Reading the mutations in a minibinder for a helix-hairpin-helix protein

The target is a helix-hairpin-helix domain-containing protein from Actinomycetota.

Target sequence: MKKPKKSNQDLDISQAELDRYESLDREWREYGISAPARRALVDAKLYKVSDLRKISQSDLEDLHGMGKSAVARLKVLMNAKKIKFLP

Starting binder: SKRRRRKAFLIALKTEIELEFGVSFDDEAFEELLEALADDDEDEDEIVEGFAKIFHFVREQANEKGKAEIEGEEFVARVKEAAARVRARLQ

A model of the two together, with the target as the first chain:
């Protein structure tokens, strides 16, 4: 039996959670990072370009919502700040 | 193909931006970004805007203290104008 989704009331994400993401993802918004990728970054406790030194490239690529264009954008930003992923 | 056309457009746009704003883009990172954007279903205008925001960041990070800062909105607007010139040139 299929369960239709009729409204935002059925979403897993509350307004308080959406507000939390928006309070933490501002830098990523400035770089045009997509909403799914921004949520993945915030969930991984990555809030700014310099935080990307805390994660390996393979682990970043494995985050749910992290697409190839988002990874490529992040790598350009990292190169500009001379930040490297964990080995 | 659409992918090849988009790549040619983005390469030409990068060159235009580098010449106009005096920014240098790391070739390896740019090539990876170009490949990912060429495969993206995102609208070309959205791609241009996102590209502009990234180039603005790169310029501001590499900007030596002798160059004037550019507001992000102004930078994006000028990149969109450059994109229009590139589109016209590639027709």
């Amino acid at each position: 039996m299929k369960k239709p989704k009729k409204s935002n009331q059925d979403l897993d994400i509350s307004q308080a959670e959406l507000d939390r993401y928006e309070s933490l993802d501002r830098e990523w918004r400035e770089y045009g990072i997509s909403a799914p990728a921004r949520r993945a970054l915030v969930d991984a406790k990555l809030y700014k370009v310099s935080d990307l030194r805390k994660i390996s490239q393979s682990d970043l690529e494995d985050l749910h919502g992290m697409g190839k264009s988002a990874v490529a954008r992040l790598k350009v930003l990292m190169n500009a700040k001379k930040i490297k992923f964990l080995p | 193909s659409k992918r090849r056309r988009r790549k040619a457009f983005l390469i030409a746009l990068k060159t235009e931006i580098e010449l106009e704003f005096g920014v240098s883009f790391d070739d390896e990172a740019f090539e990876e970004l170009l490949e990912a954007l060429a495969d993206d279903d995102e609208d070309e205008d959205e791609i241009v805007e996102g590209f502009a925001k990234i180039f603005h960041f790169v310029r501001e990070q590499a900007n030596e203290k002798g160059k004037a800062e550019i507001e992000g909105e102004e930078f994006v607007a000028r990149v969109k104008e450059a994109a229009a010139r590139v589109r016209a040139r590639l027709q």

Every structure and outcome here comes from computational prediction rather than measurement.

Problem: Is the binder predicted to be weaker or stronger with F25W/Q61Y?

Solution: Much weaker, with no reliable pose. In the parent, meaning the best design so far, Gln61 on the third helix rests against target Ala80 and Lys81, while loop residue Phe25 makes no lasting contact. Both mutations add bulk, and either could be responsible.

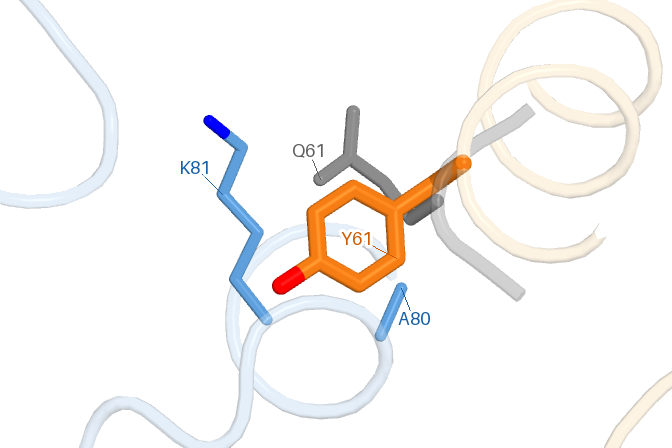
Q61Y beside target Ala80 and Lys81, with the old side chain gray, the new one orange and target residues blue. Only one of the repeated predictions is pictured each time, with dashes for its possible hydrogen bonds; the text counts only contacts that most of the models share.

Problem: Does A29M/L33Y weaken or strengthen the modelled grip?

Solution: Neither, so the parent stays. On the binder's second helix, Met29 reaches target Lys75, Val76 and Asn79, where alanine only grazed the surface. Tyr33 keeps leucine's contacts with target Ala72, Arg73 and Val76. Possibly offsetting the gain, binder Asp26 loses its hydrogen bond to target Asn79, and binder Val58 leaves target Ala80.

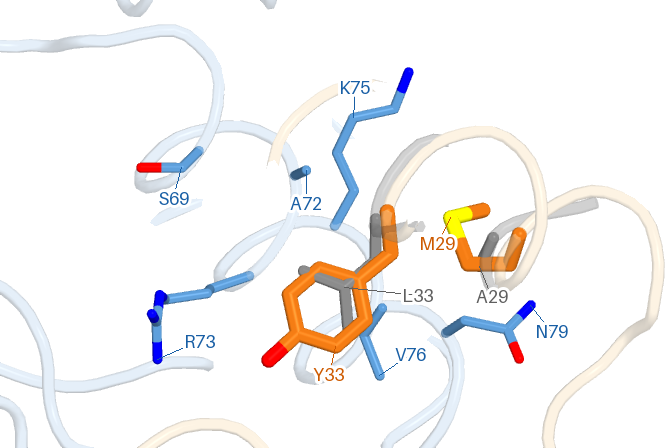
A29M/L33Y with target Ala72, Arg73, Lys75, Val76 and Asn79.

Problem: Were the binder to carry L33A/F57I, how would it be expected to fare?

Solution: Far worse than the parent, and its placement becomes uncertain. Binder Leu33 covers target Ala72, Arg73 and Val76, and Phe57, on the third helix, spans target Tyr31, Leu77, Ala80 and Lys81. Shrinking both probably strips away much of the hydrophobic contact.

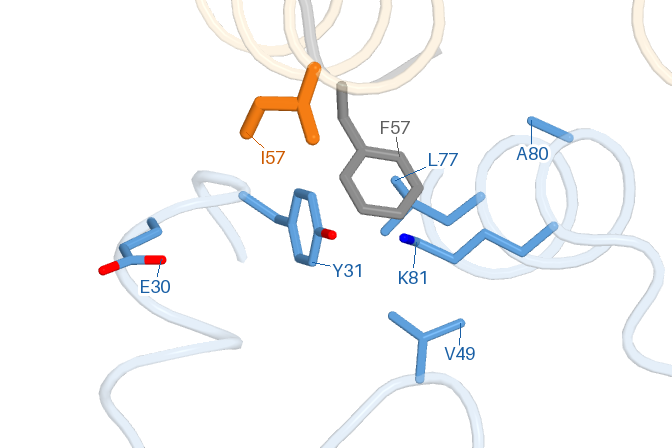
F57I with target Tyr31, Leu77, Ala80 and Lys81.

Problem: Gain, loss or no change in predicted binding from E32D/G50K?

Solution: A large loss, with no dependable pose. Binder Glu32, on the second helix, forms a salt bridge with target Lys75, and aspartate may be too short for it. Binder Gly50 skims target Tyr31 and Arg73, where lysine could bring crowding and charge repulsion.

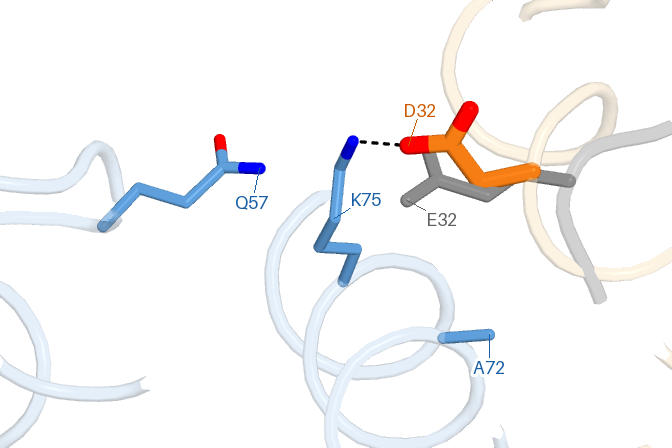
E32D with target Ala72 and Lys75.

Problem: If the parent acquires E32V/F57L, which way does modelled binding move?

Solution: Sharply downward, and the complex cannot be placed reliably. Valine cannot form a salt bridge with target Lys75, and leucine lacks the broad ring that binder Phe57 lays between target Tyr31 and Ala80. The two effects cannot be separated here.

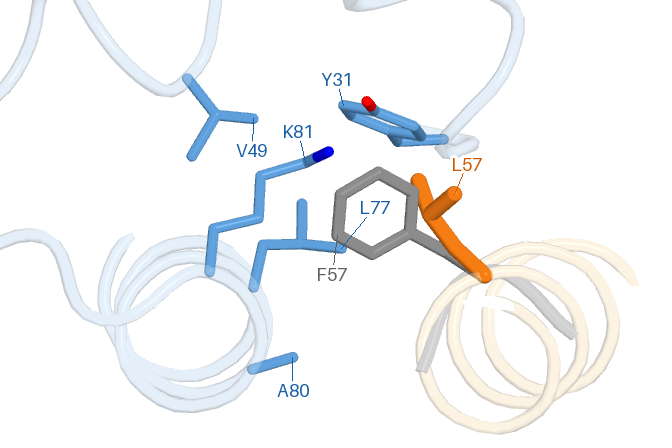
F57L with target Tyr31, Leu77, Ala80 and Lys81.

Problem: Does A29L/L34I reduce the binder's predicted hold?

Solution: No, the hold becomes firmer, and this mutant becomes the parent. Binder Leu29 settles against target Lys75, Val76 and Asn79, while position 34 stays out of the interface. Binder Lys53 picks up target Tyr31, though Asp26 again loses its hydrogen bond. Burying more surface at 29 is a plausible explanation, but L34I may contribute.

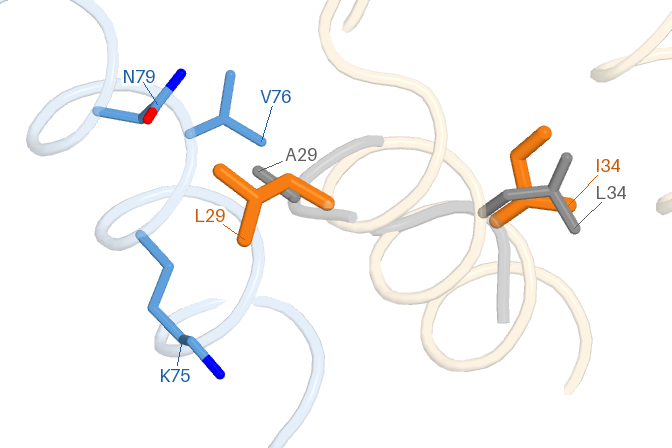
A29L/L34I with target Lys75, Val76 and Asn79.

Problem: Weaker or stronger in the model: the binder with K53V/K67L?

Solution: Weaker. On the binder's third helix, Lys53 leans on target Tyr31, which valine only brushes. Loop position 67 stays clear of the target. Binder Phe30 gains contact with target Val76, but the salt bridge from binder Glu42 to target Arg73 disappears.

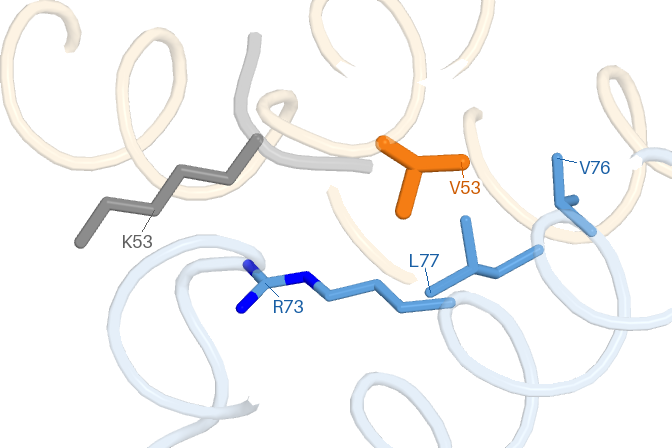
K53V with target Arg73, Val76 and Leu77, the old binder overlaid on the new pose.

Problem: Is K53V/H56E predicted to loosen or tighten the grip?

Solution: It loosens it. This time binder Val53 does rest on target Tyr31, and binder Phe30 again meets target Val76. Position 56, on the third helix, makes no stable contact as either residue. The contacts do not explain the drop.

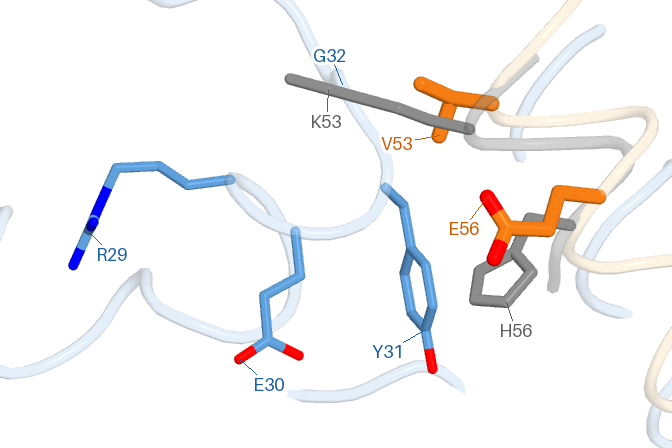
K53V/H56E with target Arg29, Glu30, Tyr31 and Gly32.

Problem: How would a binder carrying K53V/E73D be expected to compare with the parent?

Solution: Worse. Binder Val53 contacts target Tyr31 and binder Phe30 reaches target Val76, but binder Phe57 slips off target Ala80. Binder position 73, on the fourth helix, lies outside the interface. Since K53V loses with three different partners, valine is the likely culprit, perhaps because beta-branched side chains suit helices poorly.

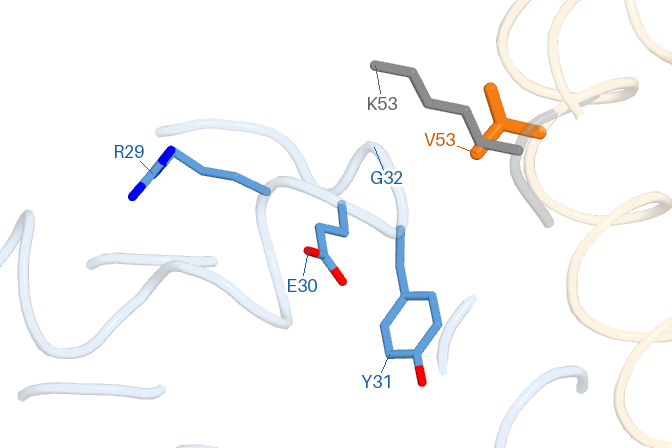
K53V with target Arg29, Glu30, Tyr31 and Gly32.

Problem: Does F30T/E71P bring a computed gain, a loss or no change?

Solution: A gain, and both mutations are carried forward. Neither binder position 30, on the second helix, nor 71, in a loop, has a lasting target contact before or after. The interface offers no explanation, though proline might stiffen the loop.

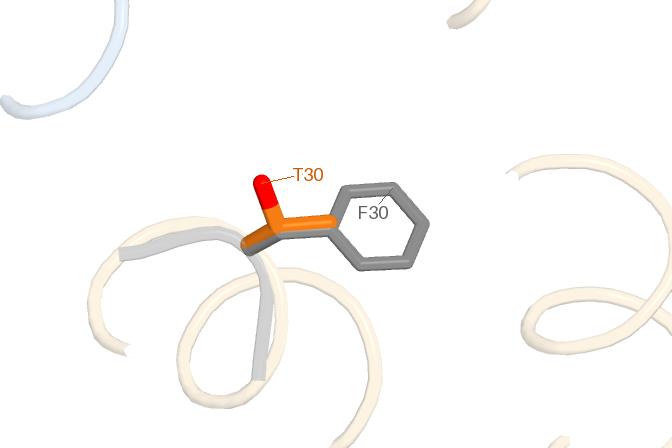
F30T, with no target residue close enough to draw.

Problem: Suppose the parent takes on A36D/I54G. Where does predicted binding go?

Solution: Steeply down, leaving no trustworthy pose. Binder Ala36, on the second helix, sits against target Lys68 and Ser69, and Ile54, on the third, covers target Arg73, Val76 and Leu77. Glycine removes that hydrophobic cover, and aspartate may fit a close contact poorly.

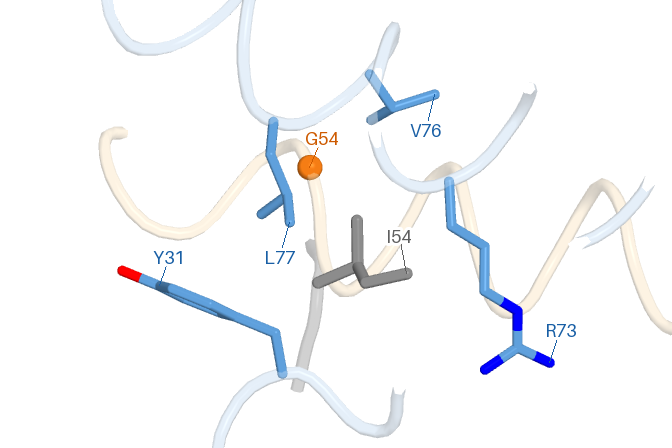
I54G with target Tyr31, Arg73, Val76 and Leu77.

Problem: Does A36S/K53T lessen the modelled hold?

Solution: Yes, greatly. Binder Ser36 still meets target Lys68 and Ser69, and Thr53 lies against target Tyr31, where this parent's lysine only grazes target Glu30. However, binder Phe57 shifts toward Glu30, abandoning target Leu77, Ala80 and Lys81. That displacement probably matters, and threonine, like valine, is beta-branched, although A36S cannot be cleared.

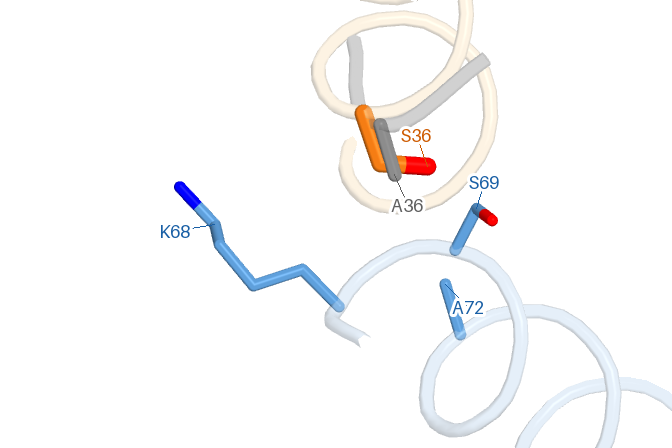
A36S with target Lys68, Ser69 and Ala72.

Problem: With E32N/L33A, is predicted binding weaker or stronger?

Solution: Much weaker, and no convincing pose emerges. Asparagine removes the charge that pairs with target Lys75, while alanine gives up most of the side chain lying on target Ala72 and Arg73. Neighboring contacts on the binder's second helix are probably lost together.

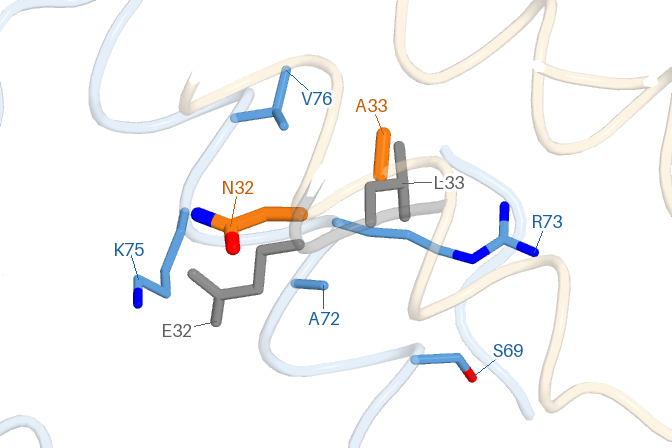
L33A/E32N overlaid on the earlier design's pose, with target Ala72, Arg73, Lys75 and Val76.

Problem: Should we expect L33R/V58F to weaken or strengthen the grip?

Solution: It is predicted to weaken it severely, leaving the pose unresolved. Arginine at binder position 33 would put a positive charge beside target Arg73. Binder Val58, on the third helix, touches target Ala80, where a phenyl ring may not fit.

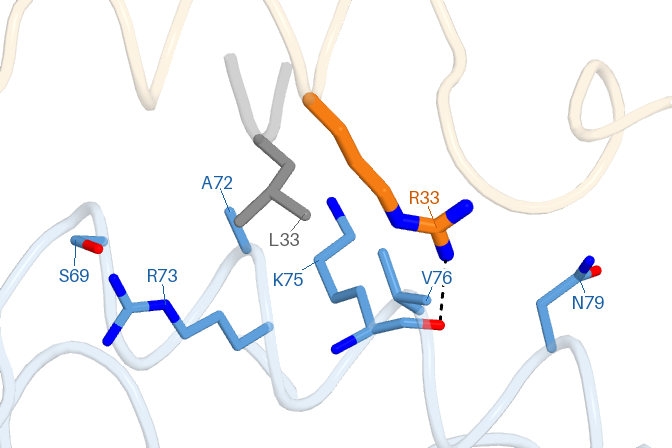
L33R with target Ala72, Arg73, Lys75 and Val76.

Problem: Were the parent given L33I/A36Q, how would it fare in the model?

Solution: Far worse, with no reliable placement. Isoleucine is as hydrophobic as leucine but branches nearer the backbone, which may spoil the fit on target Ala72 and Arg73. Glutamine simultaneously adds bulk against target Lys68 and Ser69.

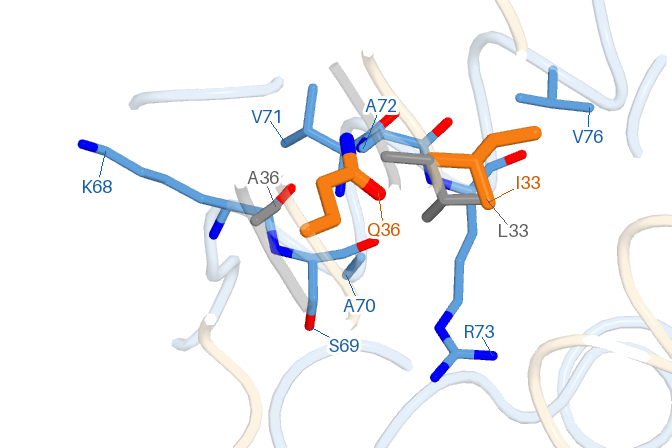
L33I/A36Q overlaid on the earlier design's pose, with target Lys68, Ser69, Ala72 and Arg73.

Problem: Gain, loss or no change in computed binding from L33V/L37K?

Solution: A heavy loss, and the pose is uncertain. Valine shortens the side chain facing target Ala72 and Arg73. Binder Leu37, one helical turn along, just brushes target Ser69 and Arg73, so lysine there might be repelled by the arginine.

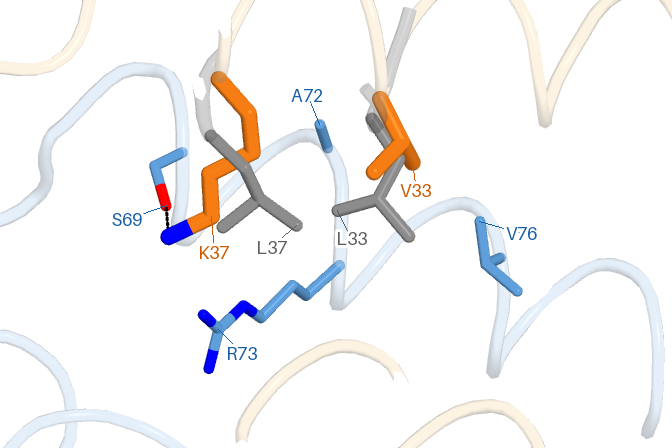
L33V/L37K with target Ser69, Ala72, Arg73 and Val76.

Problem: If A36Q/E42N is added, in which direction does predicted binding move?

Solution: Downward. Binder Gln36 keeps target Lys68 and Ser69 and adds Ala72, but loop residue Asn42 cannot maintain glutamate's salt bridge to target Arg73. Binder Asp40 also loses its hydrogen bond to target Ser69, and binder Glu32 stops packing against target Lys75. The extra contact apparently cannot repay these losses.

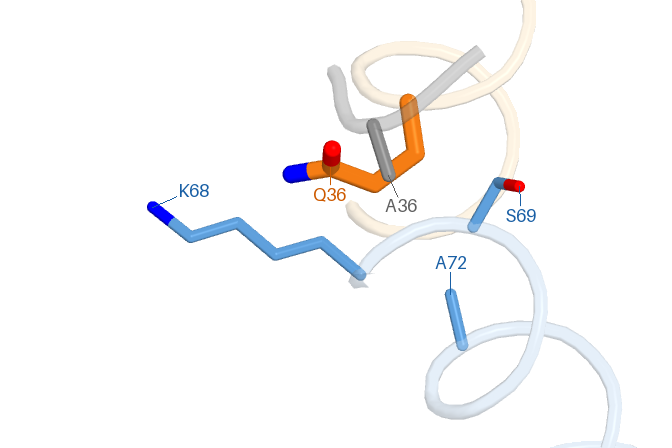
A36Q with target Lys68, Ser69 and Ala72.

Problem: Does A52G/K53G diminish the predicted hold?

Solution: No, it firms it, giving a new parent. Binder position 52 stays off the target, and Gly53 only skims target Glu30 and Tyr31. Yet binder Ile54 now reaches target Tyr31 and Phe57 reaches target Val49, while Glu32 and Ala36 lose packing against target Lys75 and Lys68, respectively. Removing side chains may let the third helix sit closer, though neither glycine is tested alone.

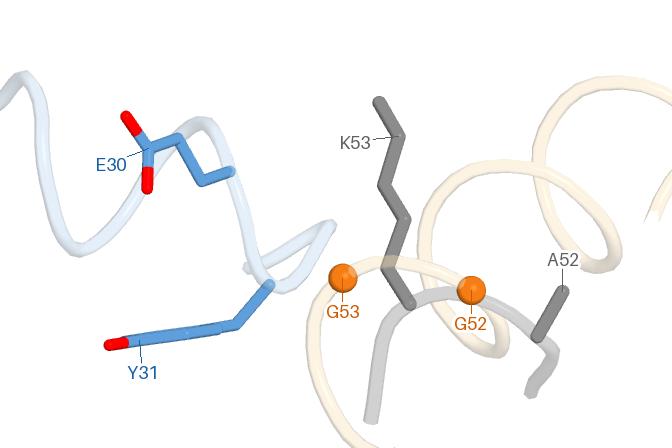
A52G/K53G with target Glu30 and Tyr31.

Problem: Weaker or stronger, as modelled: the binder with E32Y/E49K?

Solution: Neither, and the parent is kept. Binder Tyr32 trades the salt bridge to target Lys75 for contact with target Ala72. Position 49, on the binder's third helix, only grazes target Glu30 with either charge. The bridge thus appears replaceable, at least in this pairing.

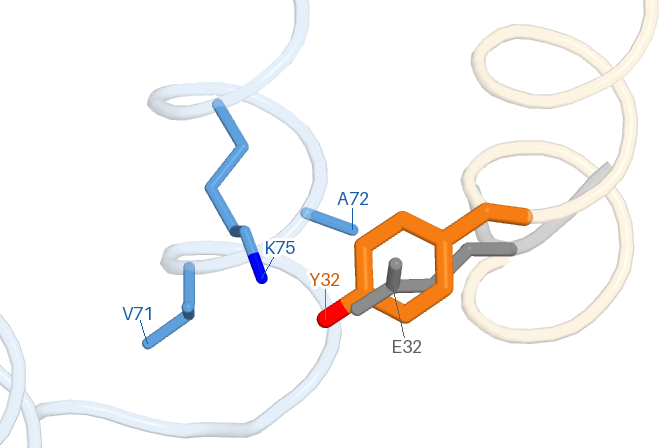
E32Y with target Val71, Ala72 and Lys75.

The best design combines A29L/L34I, F30T/E71P and A52G/K53G. It is predicted to bind far better than the starting binder, with a confidently modelled interface.

Final binder: SKRRRRKAFLIALKTEIELEFGVSFDDELTEELIEALADDDEDEDEIVEGFGGIFHFVREQANEKGKAEIPGEEFVARVKEAAARVRARLQ

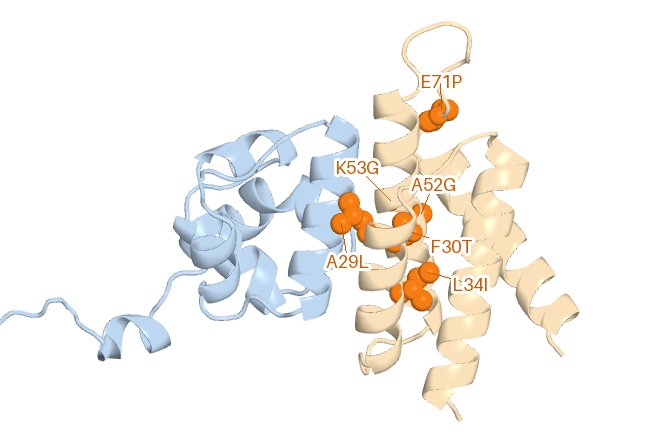
The final complex, with the target pale blue, the binder pale orange and side chains that differ from the start as orange spheres.

The predictions favor a hydrophobic face built from the binder's second and third helices, though paired mutations make most individual preferences tentative. Leu29 and Leu33 cover the target helix from Ala72 to Asn79. Ile54 lies on target Tyr31, Arg73, Val76 and Leu77, and the ring of Phe57 spans target Tyr31, Val49, Leu77, Ala80 and Lys81. Binder Val58 and Gln61 finish the patch at target Ala80.

Around that face, the models favor acidic binder residues: Glu42 for target Arg73, Asp40 for target Ser69, and Glu32 for target Lys75, although tyrosine at 32 can hold its own. They also favor alanine at binder position 36 and glycines at 52 and 53.

In the binder, the predictions argue against valine or threonine at 53, smaller side chains at 54 and 57, and bulky rings at 58 and 61. At 33, leucine is the safest choice and tyrosine appears tolerated, while small, beta-branched or positively charged residues are best avoided.